# Substitutions in a minibinder against a Leptospirillum putative CoA-binding protein

The target is a putative CoA-binding protein from Leptospirillum.

Target sequence: MLTPSSPFYLPDEVILDLLDSSRTIAVVGISDKLGRPSLTVASYLKDHGYDVWPVNPLLKEVGHVACYPDLFSLPGVPDMVVVFRKSADIPDVIDEAARAKVTRVWVQEGIKSPEGWAKAKSSGLSIAMDVCIMKEYMRLKSSGSNVCNLINKGN

Starting binder sequence: MKLSKEELLEKIREYVKELRKEGISVEERNKKLKEFIDKLVEENPGASLLGYFLYGNLDVEKVLKEEGFFEN

Modelled complex:
Amino acid sequence: MLTPSSPFYLPDEVILDLLDSSRTIAVVGISDKLGRPSLTVASYLKDHGYDVWPVNPLLKEVGHVACYPDLFSLPGVPDMVVVFRKSADIPDVIDEAARAKVTRVWVQEGIKSPEGWAKAKSSGLSIAMDVCIMKEYMRLKSSGSNVCNLINKGN
Amino acid sequence: MKLSKEELLEKIREYVKELRKEGISVEERNKKLKEFIDKLVEENPGASLLGYFLYGNLDVEKVLKEEGFFEN
């Protein structure tokens, strides 16, 4: 969970918009090793209604799902890219996403790149950083009280 | 024969316990467990009820952590 003191802070309504406006998600830097967060997050997103496209140039498949070498090889432009890459790689990943016409990027928990953040903003991309998309989905959409409020309020 | 989610998780737990006894690396355990899960899915259509990326399923991950799968 991001706090207001974080340089990457986003209010809940911005996080919800990222989750609700996306249907197809590319997971860049996905691993095929058991116990890796990238697999857990990809599986969670698929189980919760997203179409997930694994991206890693070193893999042909992940759990019997085709894996693509880059964003340009995908069957289309994803609504969002979720990134599991080293902090040093993030500015290049943002450039690649922008060239691929992706408008939403989610850089995962523990990955901090002020340069990447600034680059995304200057390129007109929506960006989340240093926060786990699975944990935010659980907090905002899967909580019993929150689910009840979202369903019953007619927003 | 159709395995329930609970039966599938128990088969995985029992195999992980066997792997822990073998004195092999975490990398070798990972490879062997992936092969076991692939075979389970092929032989048991109910196994696919755990999700699309079976390897990253939260209930499977819980079993692996409880059995010390990632420990030396």
């Amino acid at each position: 969970m991001l706090t207001p003191s974080s340089p990457f802070y986003l209010p809940d309504e911005v996080i919800l918009d990222l989750l609700d406006s996306s249907r197809t998600i590319a997971v860049v830097g996905i691993s095929d090793k058991l116990g890796r967060p990238s697999l857990t997050v990809a599986s969670y997103l698929k189980d919760h209604g997203y179409d997930v496209w694994p991206v890693n140039p070193l893999l042909k498949e992940v759990g019997h799902v085709a894996c693509y070498p880059d964003l340009f090889s995908l069957p289309g432009v994803p609504d969002m890219v979720v990134v599991f890459r080293k902090s040093a790689d993030i500015p290049d990943v943002i450039d690649e996403a922008a060239r691929a016409k992706v408008t939403r990027v989610w850089v995962q928990e523990g990955i901090k790149s002020p340069e990447g953040w600034a680059k995304a903003k200057s390129s007109g991309l929506s960006i989340a950083m240093d926060v786990c998309i699975m944990k935010e989905y659980m907090r905002l959409k899967s909580s019993g009280s929150n689910v009840c409020n979202l369903i019953n309020k007619g927003n | 024969m159709k395995l329930s989610k609970e039966e599938l998780l128990e088969k995985i737990r029992e195999y992980v316990k066997e792997l822990r006894k073998e004195g092999i690396s975490v990398e070798e355990r990972n490879k062997k467990l992936k092969e076991f899960i692939d075979k389970l899915v092929e032989e048991n259509p109910g196994a696919s009820l755990l999700g699309y990326f079976l390897y990253g399923n939260l209930d499977v991950e819980k079993v692996l952590k409880e059995e010390g799968f990632f420990e030396n």

All structures and binding outcomes described here are computed predictions rather than measurements.

## Round 1: Y55R

Y55R, in a binder loop, is predicted to be deleterious. It trades an aromatic ring for a flexible, positively charged side chain. Neither version of the binder can be placed reliably on the target, so no contacts explain the loss. The starting design remains the parent sequence.

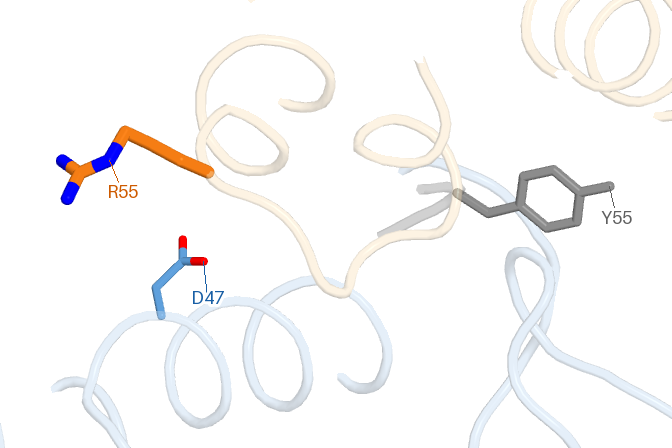
Y55R with target D47, the old binder laid onto the new pose; close-ups show the old side chain in gray, the new one in orange and target residues in blue. The close-ups each come from a single predicted structure, whose polar contacts are dashed; a bond that most other predictions lack is treated as absent in the text.

## Round 2: L33Y+D38P+L58F

L33Y+D38P+L58F gives a predicted loss and is dropped. Leucines in the binder's helices 2 and 4 become aromatic, and helix 2 receives a proline. Proline lacks the backbone NH used in helical hydrogen bonds and may disturb the fold, but the binding mode stays uncertain and no substitution is isolated.

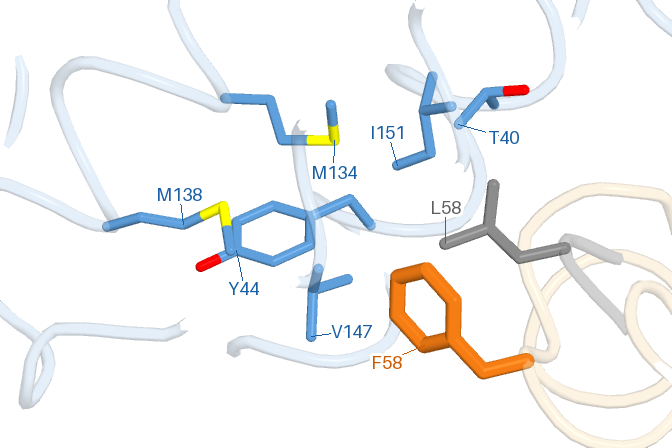
L58F with target T40, Y44, M134, M138, V147 and I151.

## Round 3: F53A+L58F+E61N

F53A+L58F+E61N is predicted to be harmful. The binder loses a ring from a loop, while its helix 4 gains a ring and gives up a negative charge. There is still no dependable interface to interpret, and the parent sequence stands.

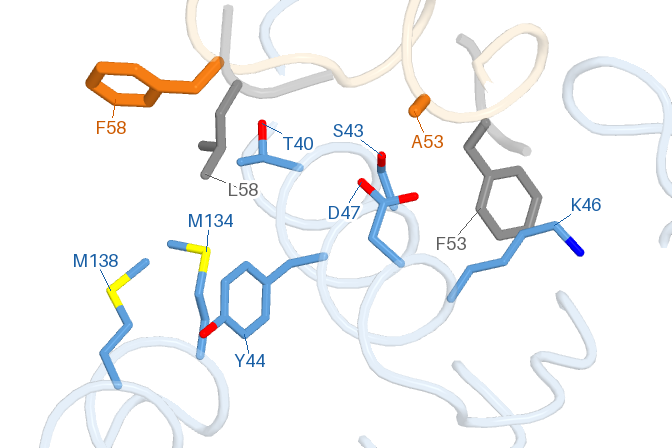
F53A and L58F with target T40, S43, Y44, K46, D47, M134 and M138.

## Round 4: L64E

The outcome for L64E is a predicted loss, so leucine stays. Glutamate puts a charge at a hydrophobic position in binder helix 4. That could be costly if the side chain is buried, though neither design docks clearly enough to show an effect at the interface.

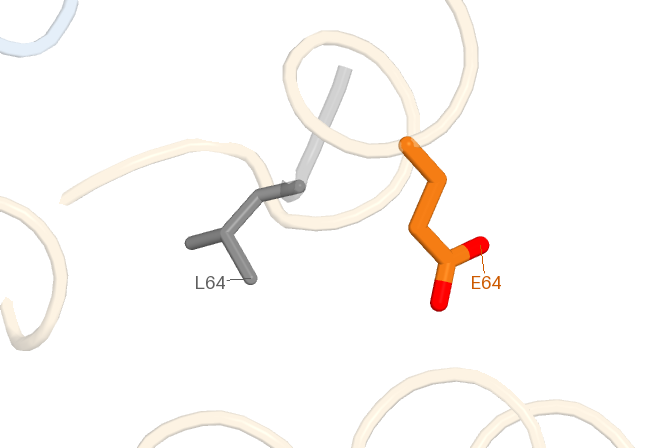
L64E, with the old binder laid onto the new pose and no target residue near enough to draw.

## Round 5: G56N

G56N is predicted to be deleterious and is set aside. Glycine allows backbone angles that most residues find difficult, so asparagine may restrict this binder loop. With the binder's placement unresolved before and after, this is only a conjecture.

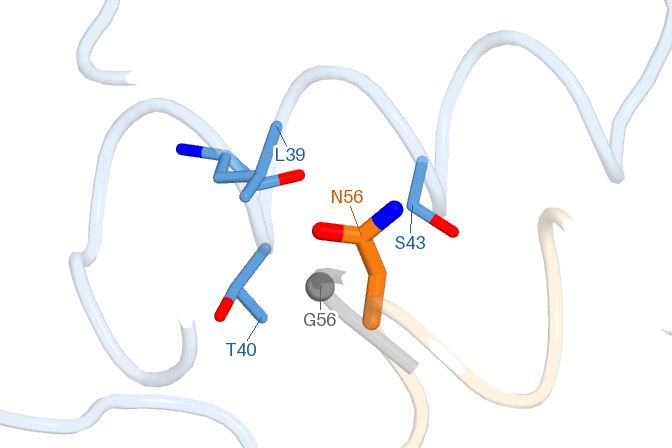
G56N with target L39, T40 and S43.

## Round 6: N30V+Y52W+F53D

A predicted loss follows N30V+Y52W+F53D. Binder helix 2 exchanges a polar amide for a branched hydrophobic group, while one loop ring grows and its neighbour becomes an acid. No trustworthy binding mode emerges to explain the result, and none of the three is kept.

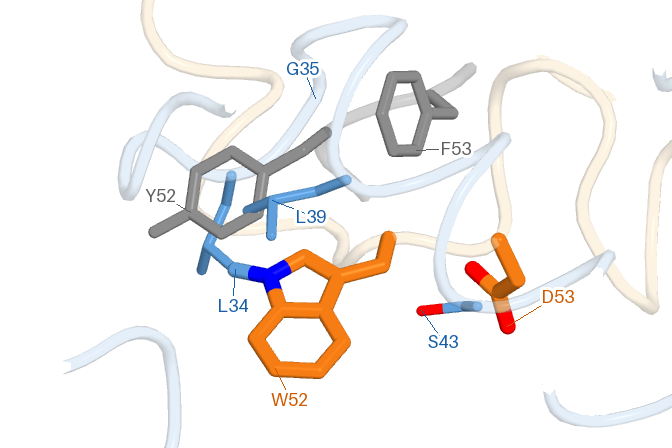
Y52W and F53D with target L34, G35, L39 and S43, the old binder laid onto the new pose.

## Round 7: F53I+L58Y+F70Q

F53I+L58Y+F70Q is predicted to be harmful. Two phenylalanines leave the binder's loops and a tyrosine enters helix 4. The complex remains too uncertain to supply a reason, and the starting design is still the parent sequence.

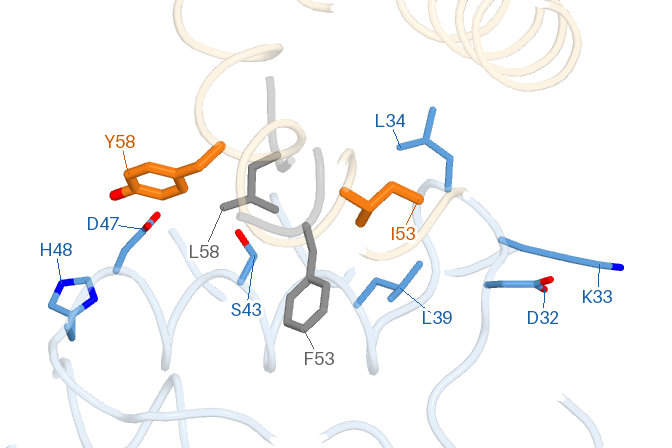
F53I and L58Y with target D32, K33, L34, L39, S43, D47 and H48.

## Round 8: Y52F

Y52F brings a predicted gain, and the variant becomes the parent sequence. With tyrosine at this loop position, the binder has no well-defined place on the target. With phenylalanine it does, and the ring rests against target V52, P54, V62 and V65.

The two side chains differ only by a hydroxyl group. Burying a hydroxyl costs its hydrogen bonds to water, and valine and proline side chains offer nothing in return. A reasonable inference is that removing it lets the ring settle into this nonpolar patch.

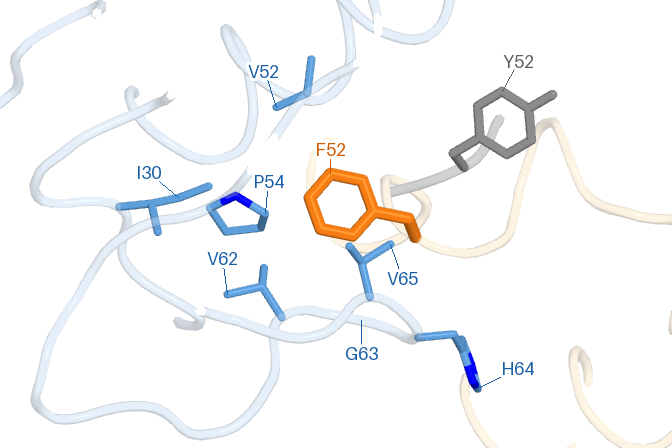
Y52F with target I30, V52, P54, V62, G63, H64 and V65.

## Round 9: N30Y+F52R+L64D

N30Y+F52R+L64D produces a large predicted loss and is discarded. In the parent sequence, binder N30 lies against target L34 and hydrogen-bonds to its backbone, binder F52 occupies the nonpolar patch, and binder L64 makes no lasting contact with the target.

The variant no longer docks reliably. A charged arginine among valines is a plausible cause, but the bulkier residue at position 30 or the helix-weakening aspartate at 64 could also contribute.

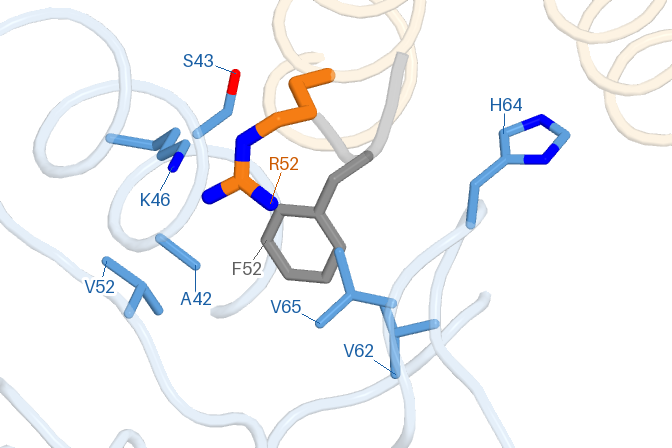
F52R with target A42, S43, K46, V52, V62, H64 and V65, the variant laid onto the earlier design's pose.

## Round 10: K34V+F53Q

K34V+F53Q is predicted to be strongly deleterious. Binder K34, in helix 2, forms a salt bridge with target D32, hydrogen-bonds to that residue's backbone and leans on target L34. Binder F53 touches A42 and S43 in a target helix, and its backbone hydrogen-bonds to S43.

After the substitutions, the binding mode is undefined. Valine has neither the charge nor the reach of lysine, and glutamine offers less nonpolar surface than phenylalanine, so either change might be responsible. The parent sequence is retained.

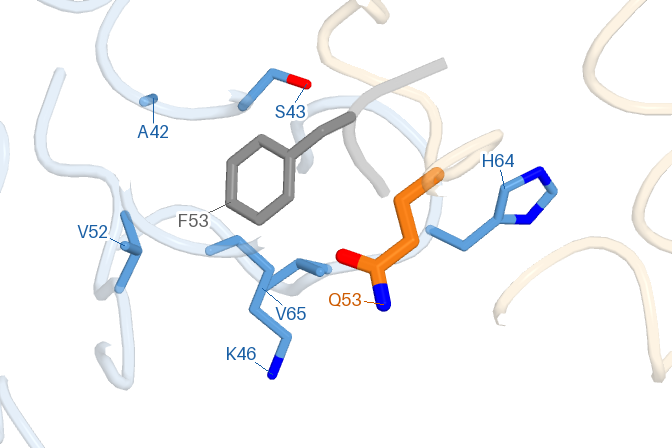
F53Q with target A42, S43, K46, V52, H64 and V65, the variant laid onto the earlier design's pose.

## Round 11: N30L+F52Q

For N30L+F52Q the result is a large predicted loss, and the pair is rejected. The parent's contacts from N30 to target L34 and from F52 to the nonpolar patch give way to an uncertain placement.

Leucine's side chain cannot hydrogen-bond, and glutamine is a polar replacement for a hydrophobic ring. As in round 9, binder positions 30 and 52 change together, so their effects cannot be separated.

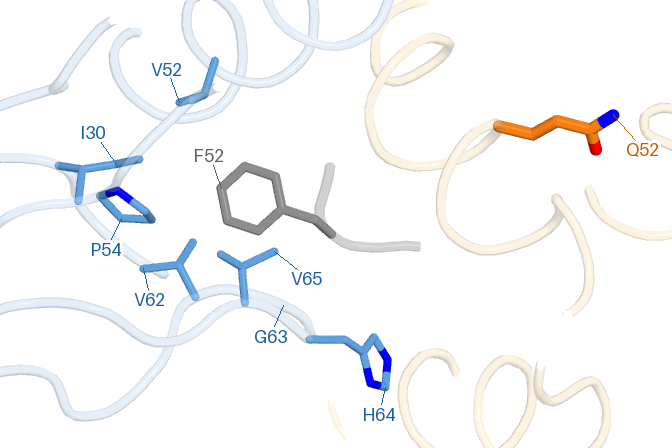
F52Q with target I30, V52, P54, V62, G63, H64 and V65, the variant laid onto the earlier design's pose.

## Round 12: F70L

F70L is predicted to be very harmful. Binder F70, in the loop near the C terminus, covers target L34 and G35, and with leucine the binder loses its defined position.

Because glycine has no side chain, target G35 may expose backbone on which a flat ring can lie. Leucine is also hydrophobic, but it is smaller and branched. This single substitution suggests that size and shape matter here, and F70 stays.

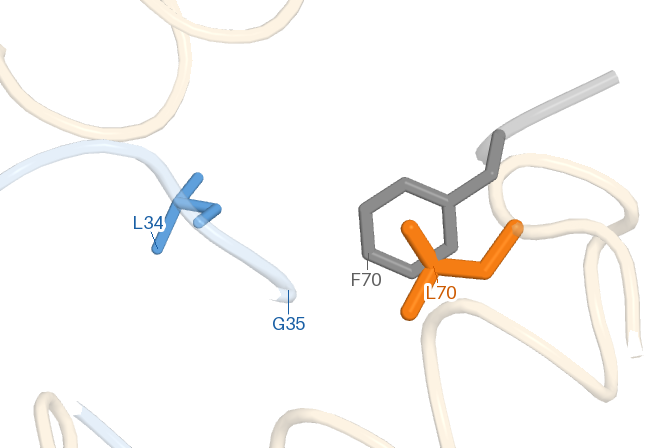
F70L with target L34 and G35, the variant laid onto the earlier design's pose.

## Round 13: F52K+F53Y+N57S

F52K+F53Y+N57S leads to a predicted loss and is not carried forward. In the parent's loop, F52 meets the nonpolar patch, F53 touches target A42 and S43, and the backbones of F53 and N57 hydrogen-bond to target S43.

The variant cannot be positioned with any certainty. Lysine at binder position 52 would suit the patch poorly, in line with rounds 9 and 11, although the accompanying substitutions again cloud the comparison.

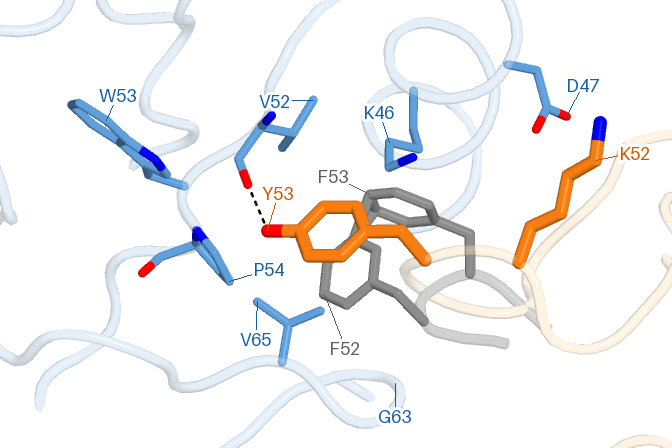
F52K and F53Y with target K46, D47, V52, W53, P54, G63 and V65.

## Round 14: L33M

L33M is predicted to be beneficial and joins Y52F in the parent sequence. Both leucine and methionine at this position in binder helix 2 press against target L34, so the identity of the partner does not explain the gain. Methionine is unbranched and more flexible, and it may mould more closely to the target's leucine.

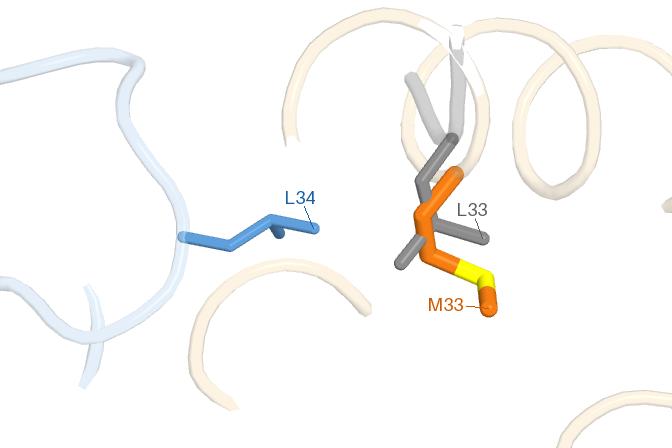
L33M with target L34.

## Round 15: L3Y+M33S

With L3Y+M33S comes a large predicted loss, leaving the parent sequence unchanged. Binder L3, in helix 1, has no persistent partner on the target, whereas M33 touches target L34. The variant has no reliable binding mode.

Small, polar serine probably fails to cover the target's leucine. An effect of tyrosine on the binder's own fold cannot be excluded.

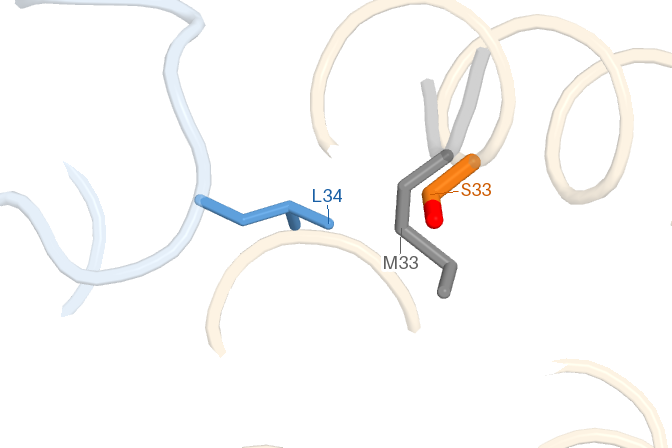
M33S with target L34.

## Round 16: D38N

D38N is predicted to be deleterious, so aspartate is kept. Binder D38, in helix 2, sits against target H64. Asparagine preserves that contact and adds a hydrogen bond to the histidine, while binder V41 loses touch with it.

An extra hydrogen bond therefore does not guarantee a predicted gain. The two side chains are nearly the same size, which points to the negative charge as useful, though the contacts do not settle the matter.

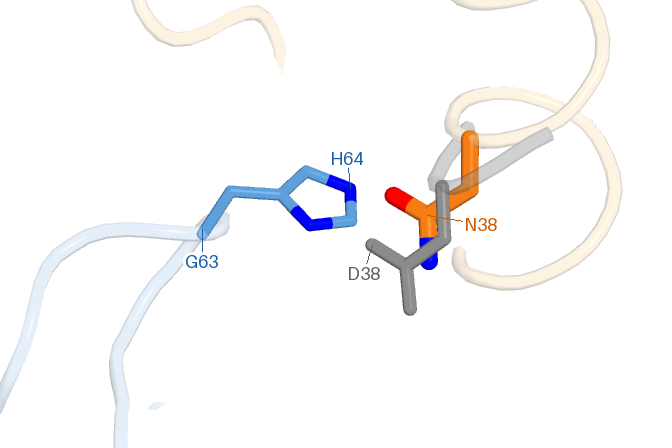
D38N with target G63 and H64.

## Round 17: S4R+N30D

S4R+N30D is predicted to be helpful, and both substitutions enter the parent sequence. Binder position 4, in helix 1, makes no consistent target contact in either form. Binder D30 keeps asparagine's contact with target L34 and the hydrogen bond to its backbone, and now also touches target K33.

An acid near a lysine could be favorable, but no salt bridge is seen and S4R may contribute indirectly. The binder also shifts, separating its V41 from target H64 and its F52 from target V65. Those two contacts appear to be dispensable.

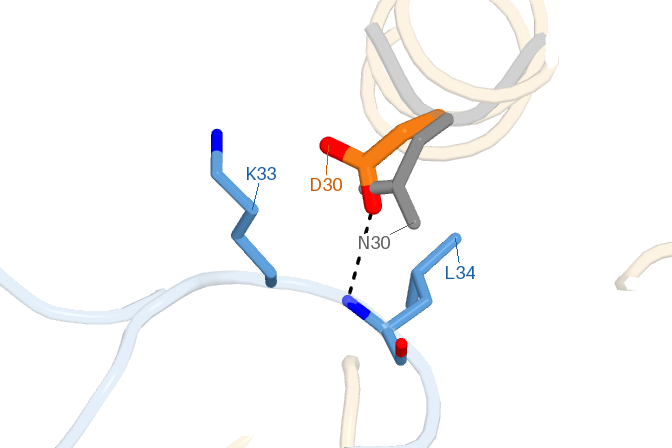
N30D with target K33 and L34.

## Round 18: K17R+F53P+L58I

K17R+F53P+L58I yields a predicted gain, and all three are carried forward. Binder position 17, in helix 1, has no regular target partner before or after. In the parent sequence, F53 touches target S43, K46 and V65, and its backbone hydrogen-bonds to S43. Proline keeps K46 and V65, gives up S43, and forms a backbone-to-backbone hydrogen bond with target H64. In binder helix 4, position 58 moves from target T40 to the more hydrophobic M134.

Nearby, binder F52 gains contact with target H64, and binder L54 with target K46. Proline may hold the loop in a shape that presents these neighbours well, but the credit belongs to the set of three.

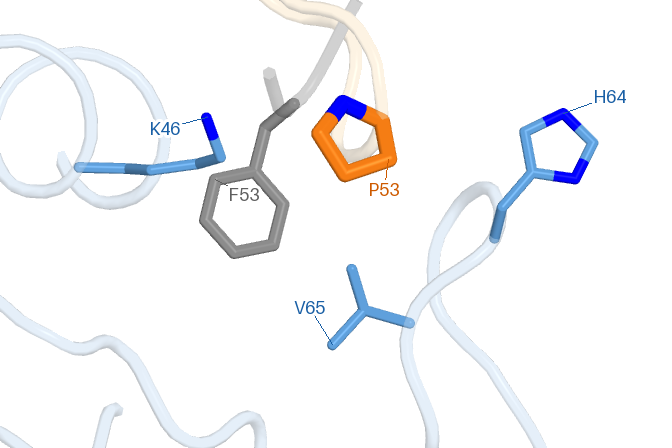
F53P with target K46, H64 and V65, the old binder laid onto the new pose.

## Round 19: L54G

L54G is predicted to be strongly harmful and is not adopted. Binder L54 nestles among target A42, K46, V62 and V65, bridging a helix and a loop. Glycine holds none of these contacts.

Target H64 also loses its contact with binder F52 and its hydrogen bonds with binder P53 and Y55. The leucine seems to anchor the surrounding loop, and glycine's flexibility may compound the loss of its hydrophobic surface.

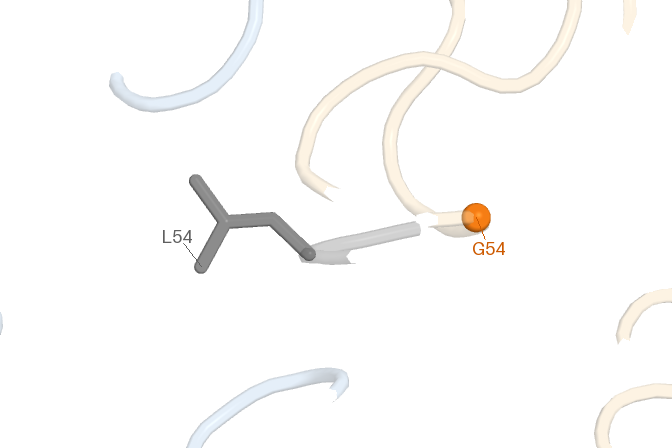
L54G, with the old binder laid onto the new pose and no target residue near enough to draw.

## The resulting design

The best design is the one from round 18, which carries S4R+K17R+N30D+L33M+Y52F+F53P+L58I. It shows a large predicted gain over the start, and its interface is modelled with confidence.

Final binder sequence: MKLRKEELLEKIREYVRELRKEGISVEERDKKMKEFIDKLVEENPGASLLGFPLYGNIDVEKVLKEEGFFEN

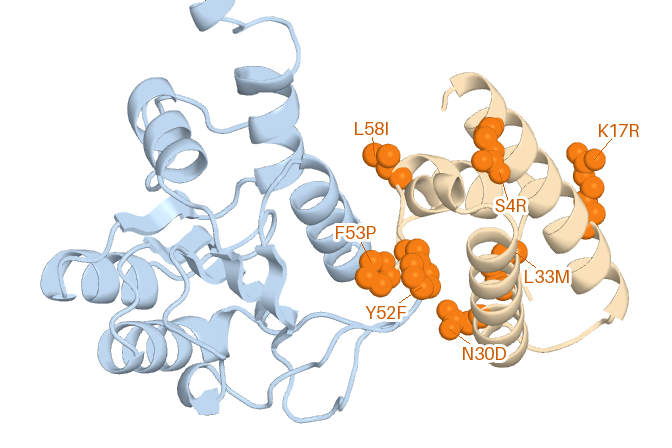
The whole final complex, with the target in pale blue, the binder in pale orange and the side chains that differ from the start as orange spheres.

## What this target wants from a binder

The predictions favor hydrophobic cover for target L34, supplied by binder M33, L64, F69 and F70. Single substitutions support methionine over leucine at 33 and, strongly, phenylalanine over leucine at 70. Polar residues engage the same target loop: binder D30, K34 and E61 hydrogen-bond to the backbones of target L34, D32 and G35, respectively, although none is tested alone.

They also favor a largely nonpolar binder loop against target A42, K46 and V62 to V65, with binder L54 as its apparent anchor. Phenylalanine is preferred to tyrosine at binder position 52, though its ring ends up against target H64 rather than in the patch it first occupies. That histidine also hydrogen-bonds with binder D38, Y55 and the P53 backbone, and aspartate is preferred to asparagine at 38. Binder P53 and I58, the latter beside target M134, are supported only as part of a group.

The predictions argue most directly against removing the binder's side chain at 54 or its ring at 70. With less certainty, since the substitutions come in combinations, they also discourage polar or charged residues at 52, serine at 33, hydrophobic residues at 30 and the loss of lysine at 34.